Side-chain substitutions in a nanobody against YwaC

The target was the GTP pyrophosphokinase YwaC from Bacillota.

Target sequence: MDKLLVDEKDITLLKESEMLHGSYQEMVEMRLLYNAAIKQISTKLEILNEEFNVKNARNPIHHVEARLKSPQSIIKKLNLKSMDISITSAKQLNDIAGIRVVCGYLDDVYNIAEMLLMQTDIKLVKYQDYIKQPNFNGYRSLHLDIEVPVFLSDHIENVIVEVQIRTVAQDFWASLEHDIRYKSDKYIPQDICDDMLQSANEIAEIDLKMQETFKKIQNI

Starting nanobody (the binder), numbered sequentially along its chain: QVQLQESGGGLVQSGGSLRLSCAASRNILHPIEMGWYRQAPGNQRELVASITLLFDIEYVDSVKGRFTISRDIAENTVYLQMNSLNPEDTAVYYCKGRLRIRGRYYDYWGKGTQVTVSS

All structures and outcomes here were computed, so they reflect predicted interface quality and not measured affinity.

Mutant 1. The starting nanobody, the first template, received L53->M and D56->M in CDR2. L53 had rested against target L117 and M118, and D56 had formed a salt bridge with target K132. The mutant came out far behind in the prediction and could not be placed reliably. Methionine cannot pair with lysine's charge, though either substitution could have been responsible.

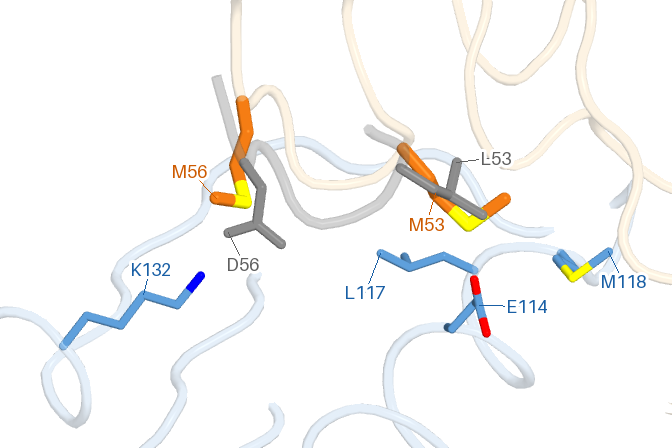
L53->M and D56->M near target E114, L117, M118 and K132, with old side chains gray, new ones orange and target residues blue. Throughout, dashed lines are the polar contacts of just the one model drawn; the discussion ignores those that don't recur across predictions.

Mutant 2. This combined I28->L and L29->K in CDR1, L53->N, and R100->F in CDR3. I28's backbone had hydrogen-bonded to target T120, L29 and L53 had touched target M118, and R100 had paired with target E114. The prediction put it far behind, with its position uncertain. Polar groups beside methionine and a lost charge pair were both plausible costs.

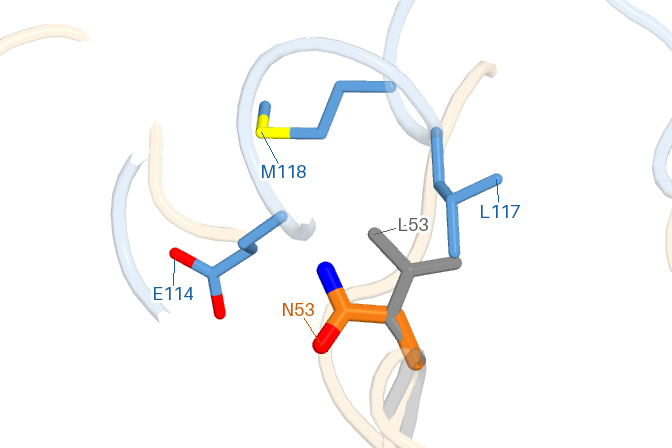
L53->N, overlaid on the template's pose, near target E114, L117 and M118.

Mutant 3. L29->Y and L54->M replaced two leucines. L29 had met target M118, while L54 in CDR2 had lain against target Y110, A113, E114 and Y127, also hydrogen-bonding to Y127 through its backbone. The pair came out behind, without a dependable pose. Both replacements could make nonpolar contacts, so shape may have been the difficulty.

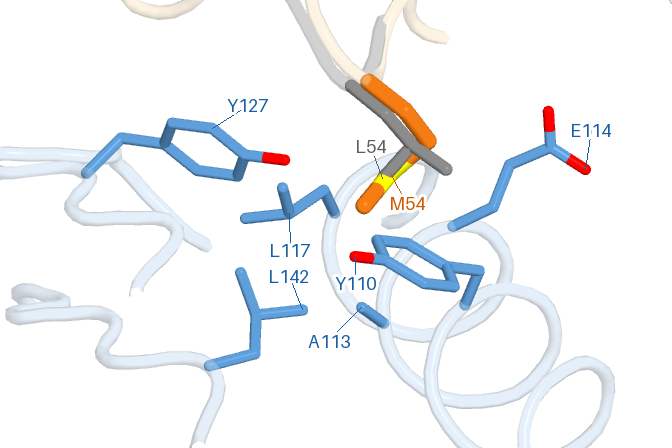
L54->M among target Y110, A113, E114, L117, Y127 and L142.

Mutant 4. I28->T and R100->S put small hydroxyl-bearing residues where the binder had hydrogen-bonded to target T120 and formed a salt bridge with target E114. This mutant fell behind the template, and its placement was unclear. A backbone bond can survive a side-chain change, but serine cannot supply arginine's charge, making R100->S the likelier cause.

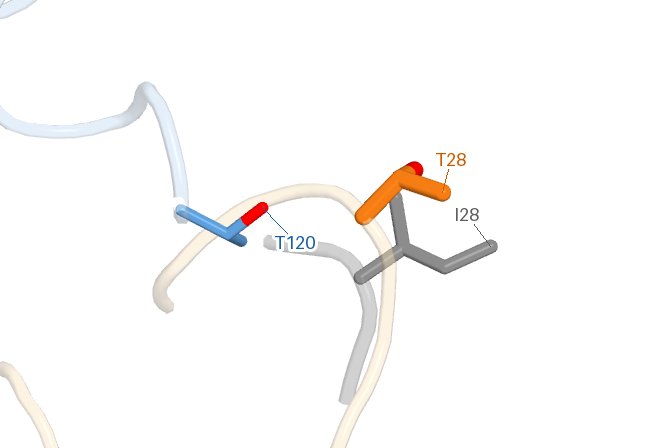
I28->T beside target T120.

Mutant 5. I32->V shortened a CDR1 residue touching target M118, and L54->Y enlarged the one beside target Y110, A113, E114 and Y127. Together they came out far behind, with no trustworthy pose. The tyrosine ring may have been too bulky to sit against the target's helix.

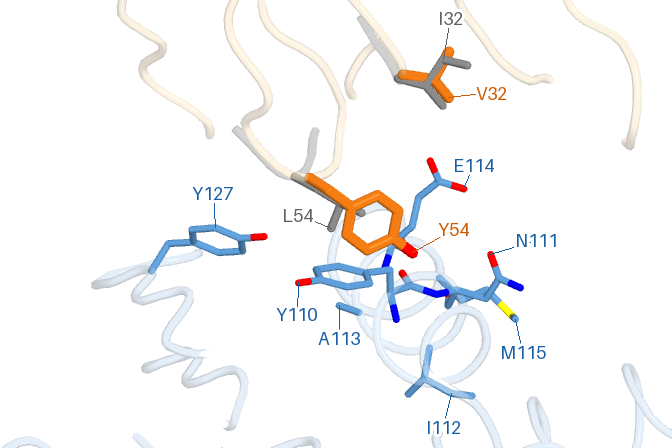
L54->Y and I32->V, overlaid on the template's pose, near target Y110, A113, E114 and Y127.

Mutant 6. The substitutions were I32->M, L54->Y, F55->W and D56->F. I32 had touched target M118, L54 the patch around target A113, F55 target L124 and Y127, and D56 target K132. The prediction left this mutant far behind and its orientation unresolved. Three consecutive large rings probably crowded CDR2, and the acid facing K132 was gone.

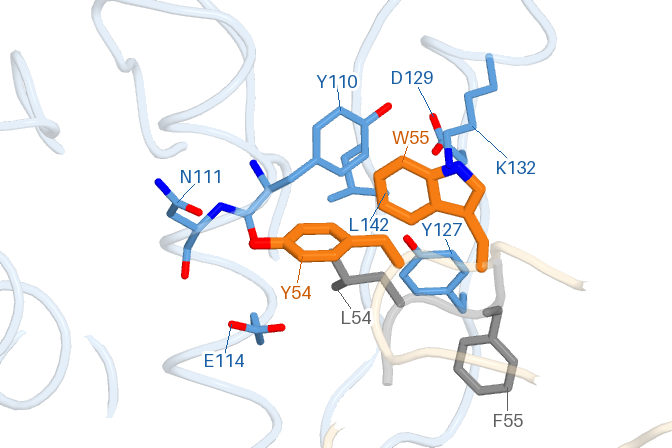
L54->Y and F55->W, overlaid on the template's pose, near target Y110, E114, Y127 and K132.

Mutant 7. I28->G, I32->V and L54->V trimmed residues that had contacted target T120, M118 and the A113 patch, respectively. I101->L changed a CDR3 residue with no lasting contact. The mutant came out ahead in the prediction and became the template. V32 met target E114 and M118. V54 kept target Y110, A113 and E114 and its backbone bond to Y127, though it no longer packed against that tyrosine. G28 only grazed target T120, while binder L29 lost M118 and binder H30 lost T120. Smaller side chains may have seated the loops better, but none could be credited alone. Since V32 also appeared in mutant 5, suspicion there shifted toward Y54.

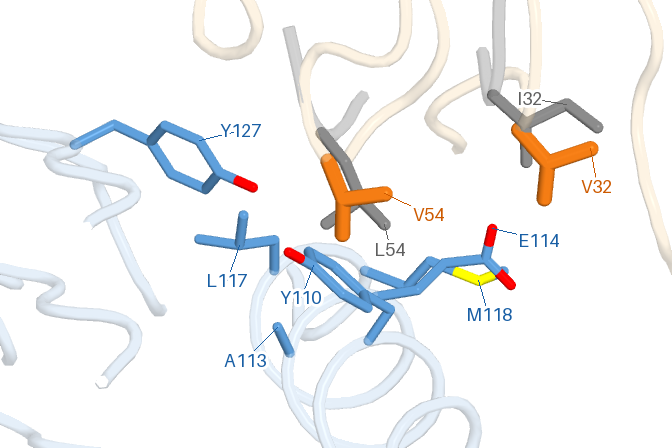
L54->V and I32->V near target Y110, A113, E114, M118 and Y127.

Mutant 8. L53->N and D56->N placed amides where the new template had touched target E114 and M118 and paired with target K132. The result was far behind, with no reliable placement. Asparagine resembles both old residues in size, suggesting that the loss of nonpolar surface or of charge mattered.

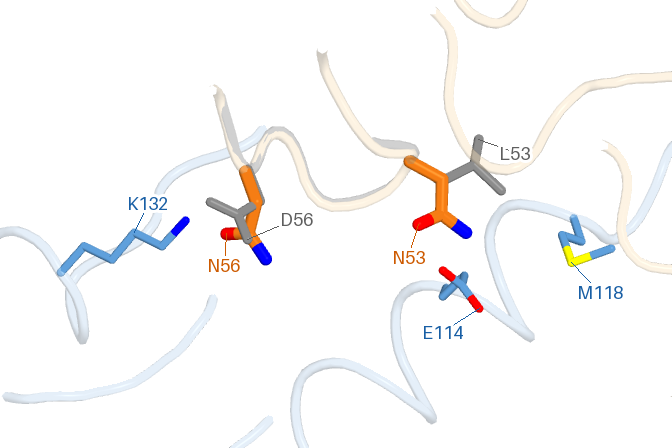
L53->N and D56->N, overlaid on the template's pose, near target E114, M118 and K132.

Mutant 9. G28->L and V32->N changed a residue grazing target T120 and one resting on target E114 and M118. In the prediction, the mutant came out behind. L28 still only brushed T120, N32 kept just M118, and binder H30 regained T120. A polar amide probably suited the methionine less well than valine had.

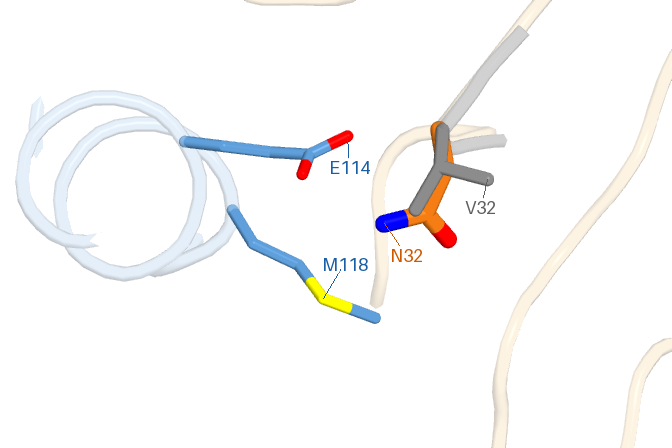
V32->N beside target E114 and M118.

Mutant 10. G28->H added a ring near target T120, and F55->Y added a hydroxyl to the ring lying on target L124 and Y127. This pair trailed the template. Both new residues kept essentially the old contacts, which left the result unexplained.

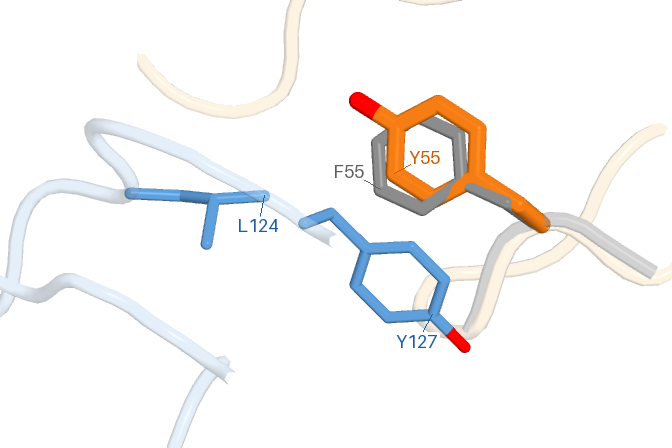
F55->Y beside target L124 and Y127.

Mutant 11. G28->D, V32->P, L53->Y and D56->I were combined. G28 had skimmed target T120, V32 and L53 had shared target E114 and M118, and D56 had paired with target K132. The mutant came out far behind and had no credible pose. Proline's backbone constraint, tyrosine's bulk and the missing salt bridge could each have contributed.

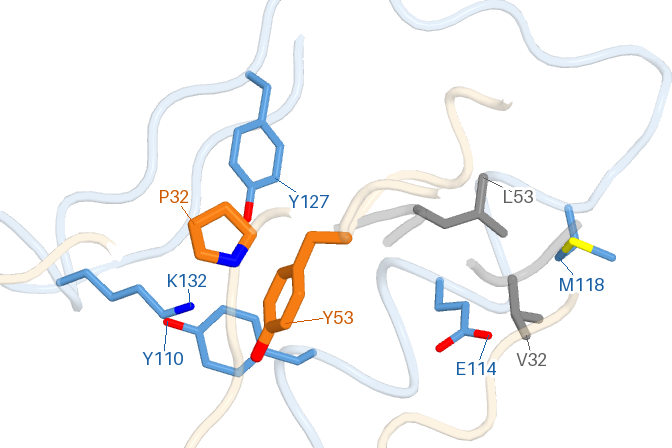
L53->Y and V32->P near target Y110, E114, M118, Y127 and K132.

Mutant 12. H30->R in CDR1 and L53->I changed two neighbors of target M118, of which L53 had also touched target E114. The prediction placed this mutant ahead, and it became the template. R30 hydrogen-bonded to the backbone of target L117, Q119, T120 and I122 and lay against M118 and T120. I53 added target L117 to leucine's contacts. Arginine's long, donor-rich side chain suits the carbonyls exposed where a helix gives way to a loop, which probably helped, although I53 may have shared the credit.

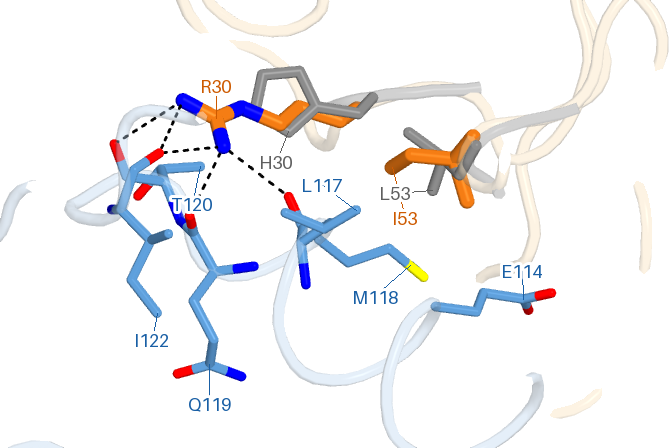
H30->R and L53->I near target E114, L117, M118, Q119, T120 and I122.

Mutant 13. I53->A cut back a residue touching target E114, L117 and M118, while F55->I removed the ring on target L124 and Y127. The mutant landed far behind, its position undetermined. It likely left too little nonpolar surface to cover these two patches.

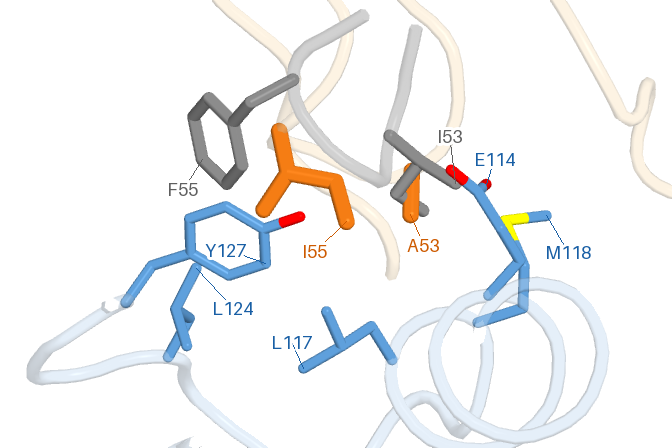
I53->A and F55->I near target E114, L117, M118, L124 and Y127.

Mutant 14. P31->L replaced a CDR1 residue without a stable contact, and I53->V shortened the one against target E114, L117 and M118. The pair came out ahead and was carried forward as the template. L31 just brushed M118, and V53 kept E114 and M118 but gave up L117. These contacts did not explain the gain, though removing proline may have relaxed the loop beside binder R30.

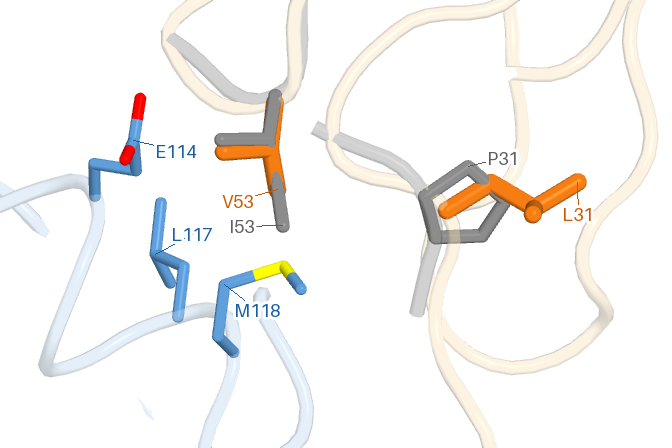
I53->V and P31->L near target E114, L117 and M118.

Mutant 15. R30->N replaced the arginine bonded to the target backbone from L117 to I122, and V54->L restored the original leucine beside target Y110, A113 and E114. This mutant came out far behind in the prediction. N30 bonded only to L117's backbone. L54 regained packing on target Y127, but binder V53 lost target M118. Asparagine was probably too short to sustain arginine's network, and leucine may have displaced its neighbor.

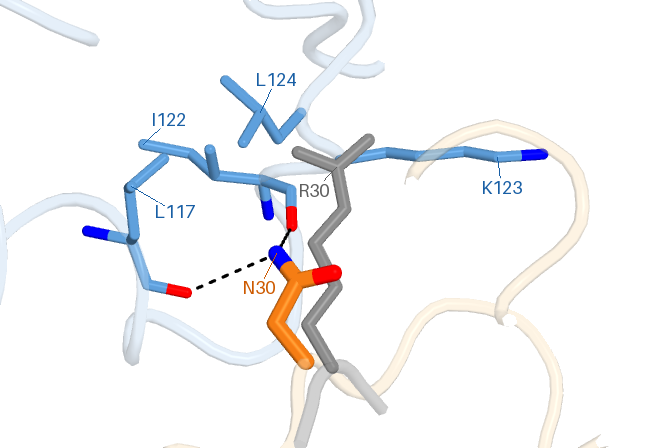
R30->N, with the template overlaid on the mutant's pose, near target L117, I122, K123 and L124.

Mutant 16. V32->L and V53->F enlarged two residues on target M118, with V53 also having touched target E114. Far behind was where the prediction left them, without a settled pose. Two larger side chains converging on one methionine may have held the surfaces apart.

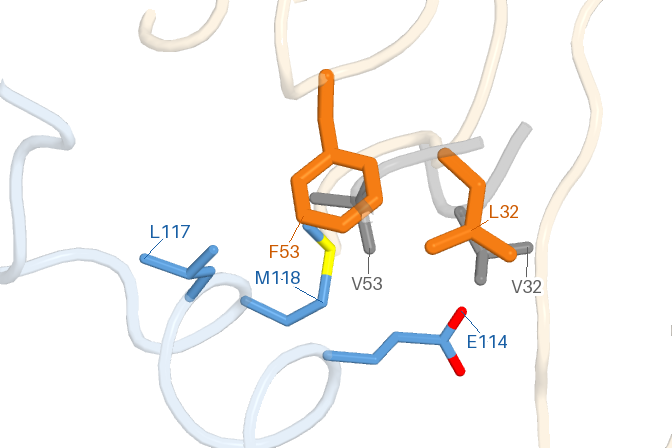
V53->F and V32->L near target E114, L117 and M118.

Mutant 17. G28->V accompanied three returns to starting residues: L31->P, V53->L and V54->L. G28 and L31 had grazed target T120 and M118, respectively, V53 had met target E114 and M118, and V54 the A113 patch. The mutant came out far behind. V28 still grazed T120, P31 made no steady contact, L53 exchanged E114 for target L117, and L54 again packed on target Y127. Binder L29 and framework A74 regained target M118 and K123, respectively, and R30 added a backbone-to-backbone bond with M118. The extra contacts did not account for the loss, which may have reflected poorer loop fit.

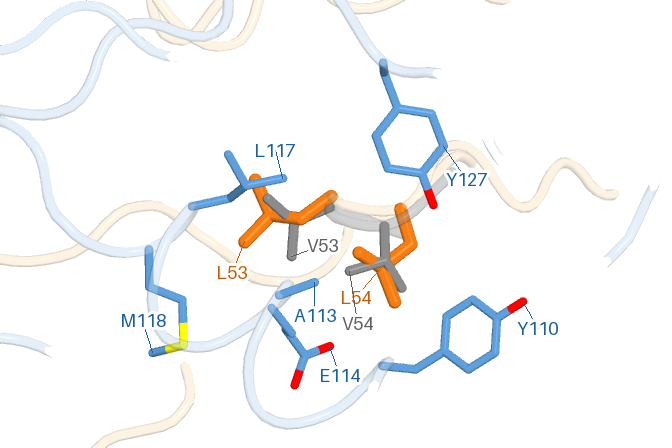
V54->L and V53->L near target Y110, A113, E114, L117, M118 and Y127.

The best design was mutant 14, which came out far ahead of the start and had a confidently predicted interface. It carried I28->G, H30->R, P31->L, I32->V, L53->V, L54->V and I101->L.

Final sequence: QVQLQESGGGLVQSGGSLRLSCAASRNGLRLVEMGWYRQAPGNQRELVASITVVFDIEYVDSVKGRFTISRDIAENTVYLQMNSLNPEDTAVYYCKGRLRLRGRYYDYWGKGTQVTVSS

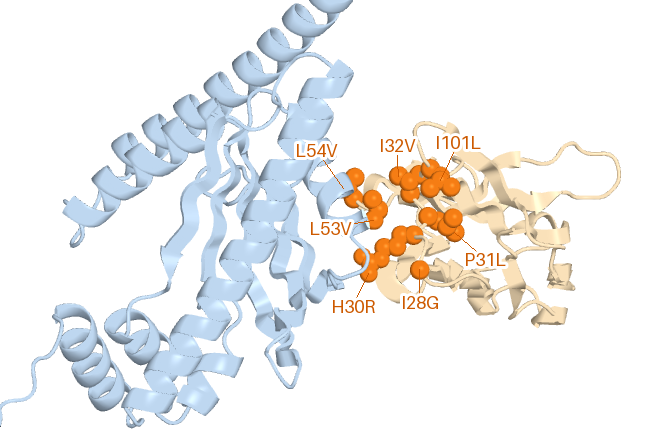
The final complex, with the target pale blue, the binder pale orange and side chains that differ from the start as orange spheres.

Against this target, the predictions favored compact, branched nonpolar residues at binder positions 32, 53 and 54, with valines covering the helix face formed by target Y110, A113, E114 and M118. Position 54 also supplied a backbone bond to target Y127. Around that core, they favored arginine at 30 to reach the target's backbone, phenylalanine at 55 against target L124 and Y127, and arginine at 100 to pair with target E114. Glycine at 28 and aspartate at 56 were never bettered, although the latter's salt bridge was not among the final design's main contacts.

The predictions disfavored mutants with rings at 53 or 54, asparagine at 32 or 53, alanine at 53, or either arginine replaced. Because every mutant combined substitutions, these preferences remained inferences, but overall a close fit appeared to matter more than added bulk or additional contacts.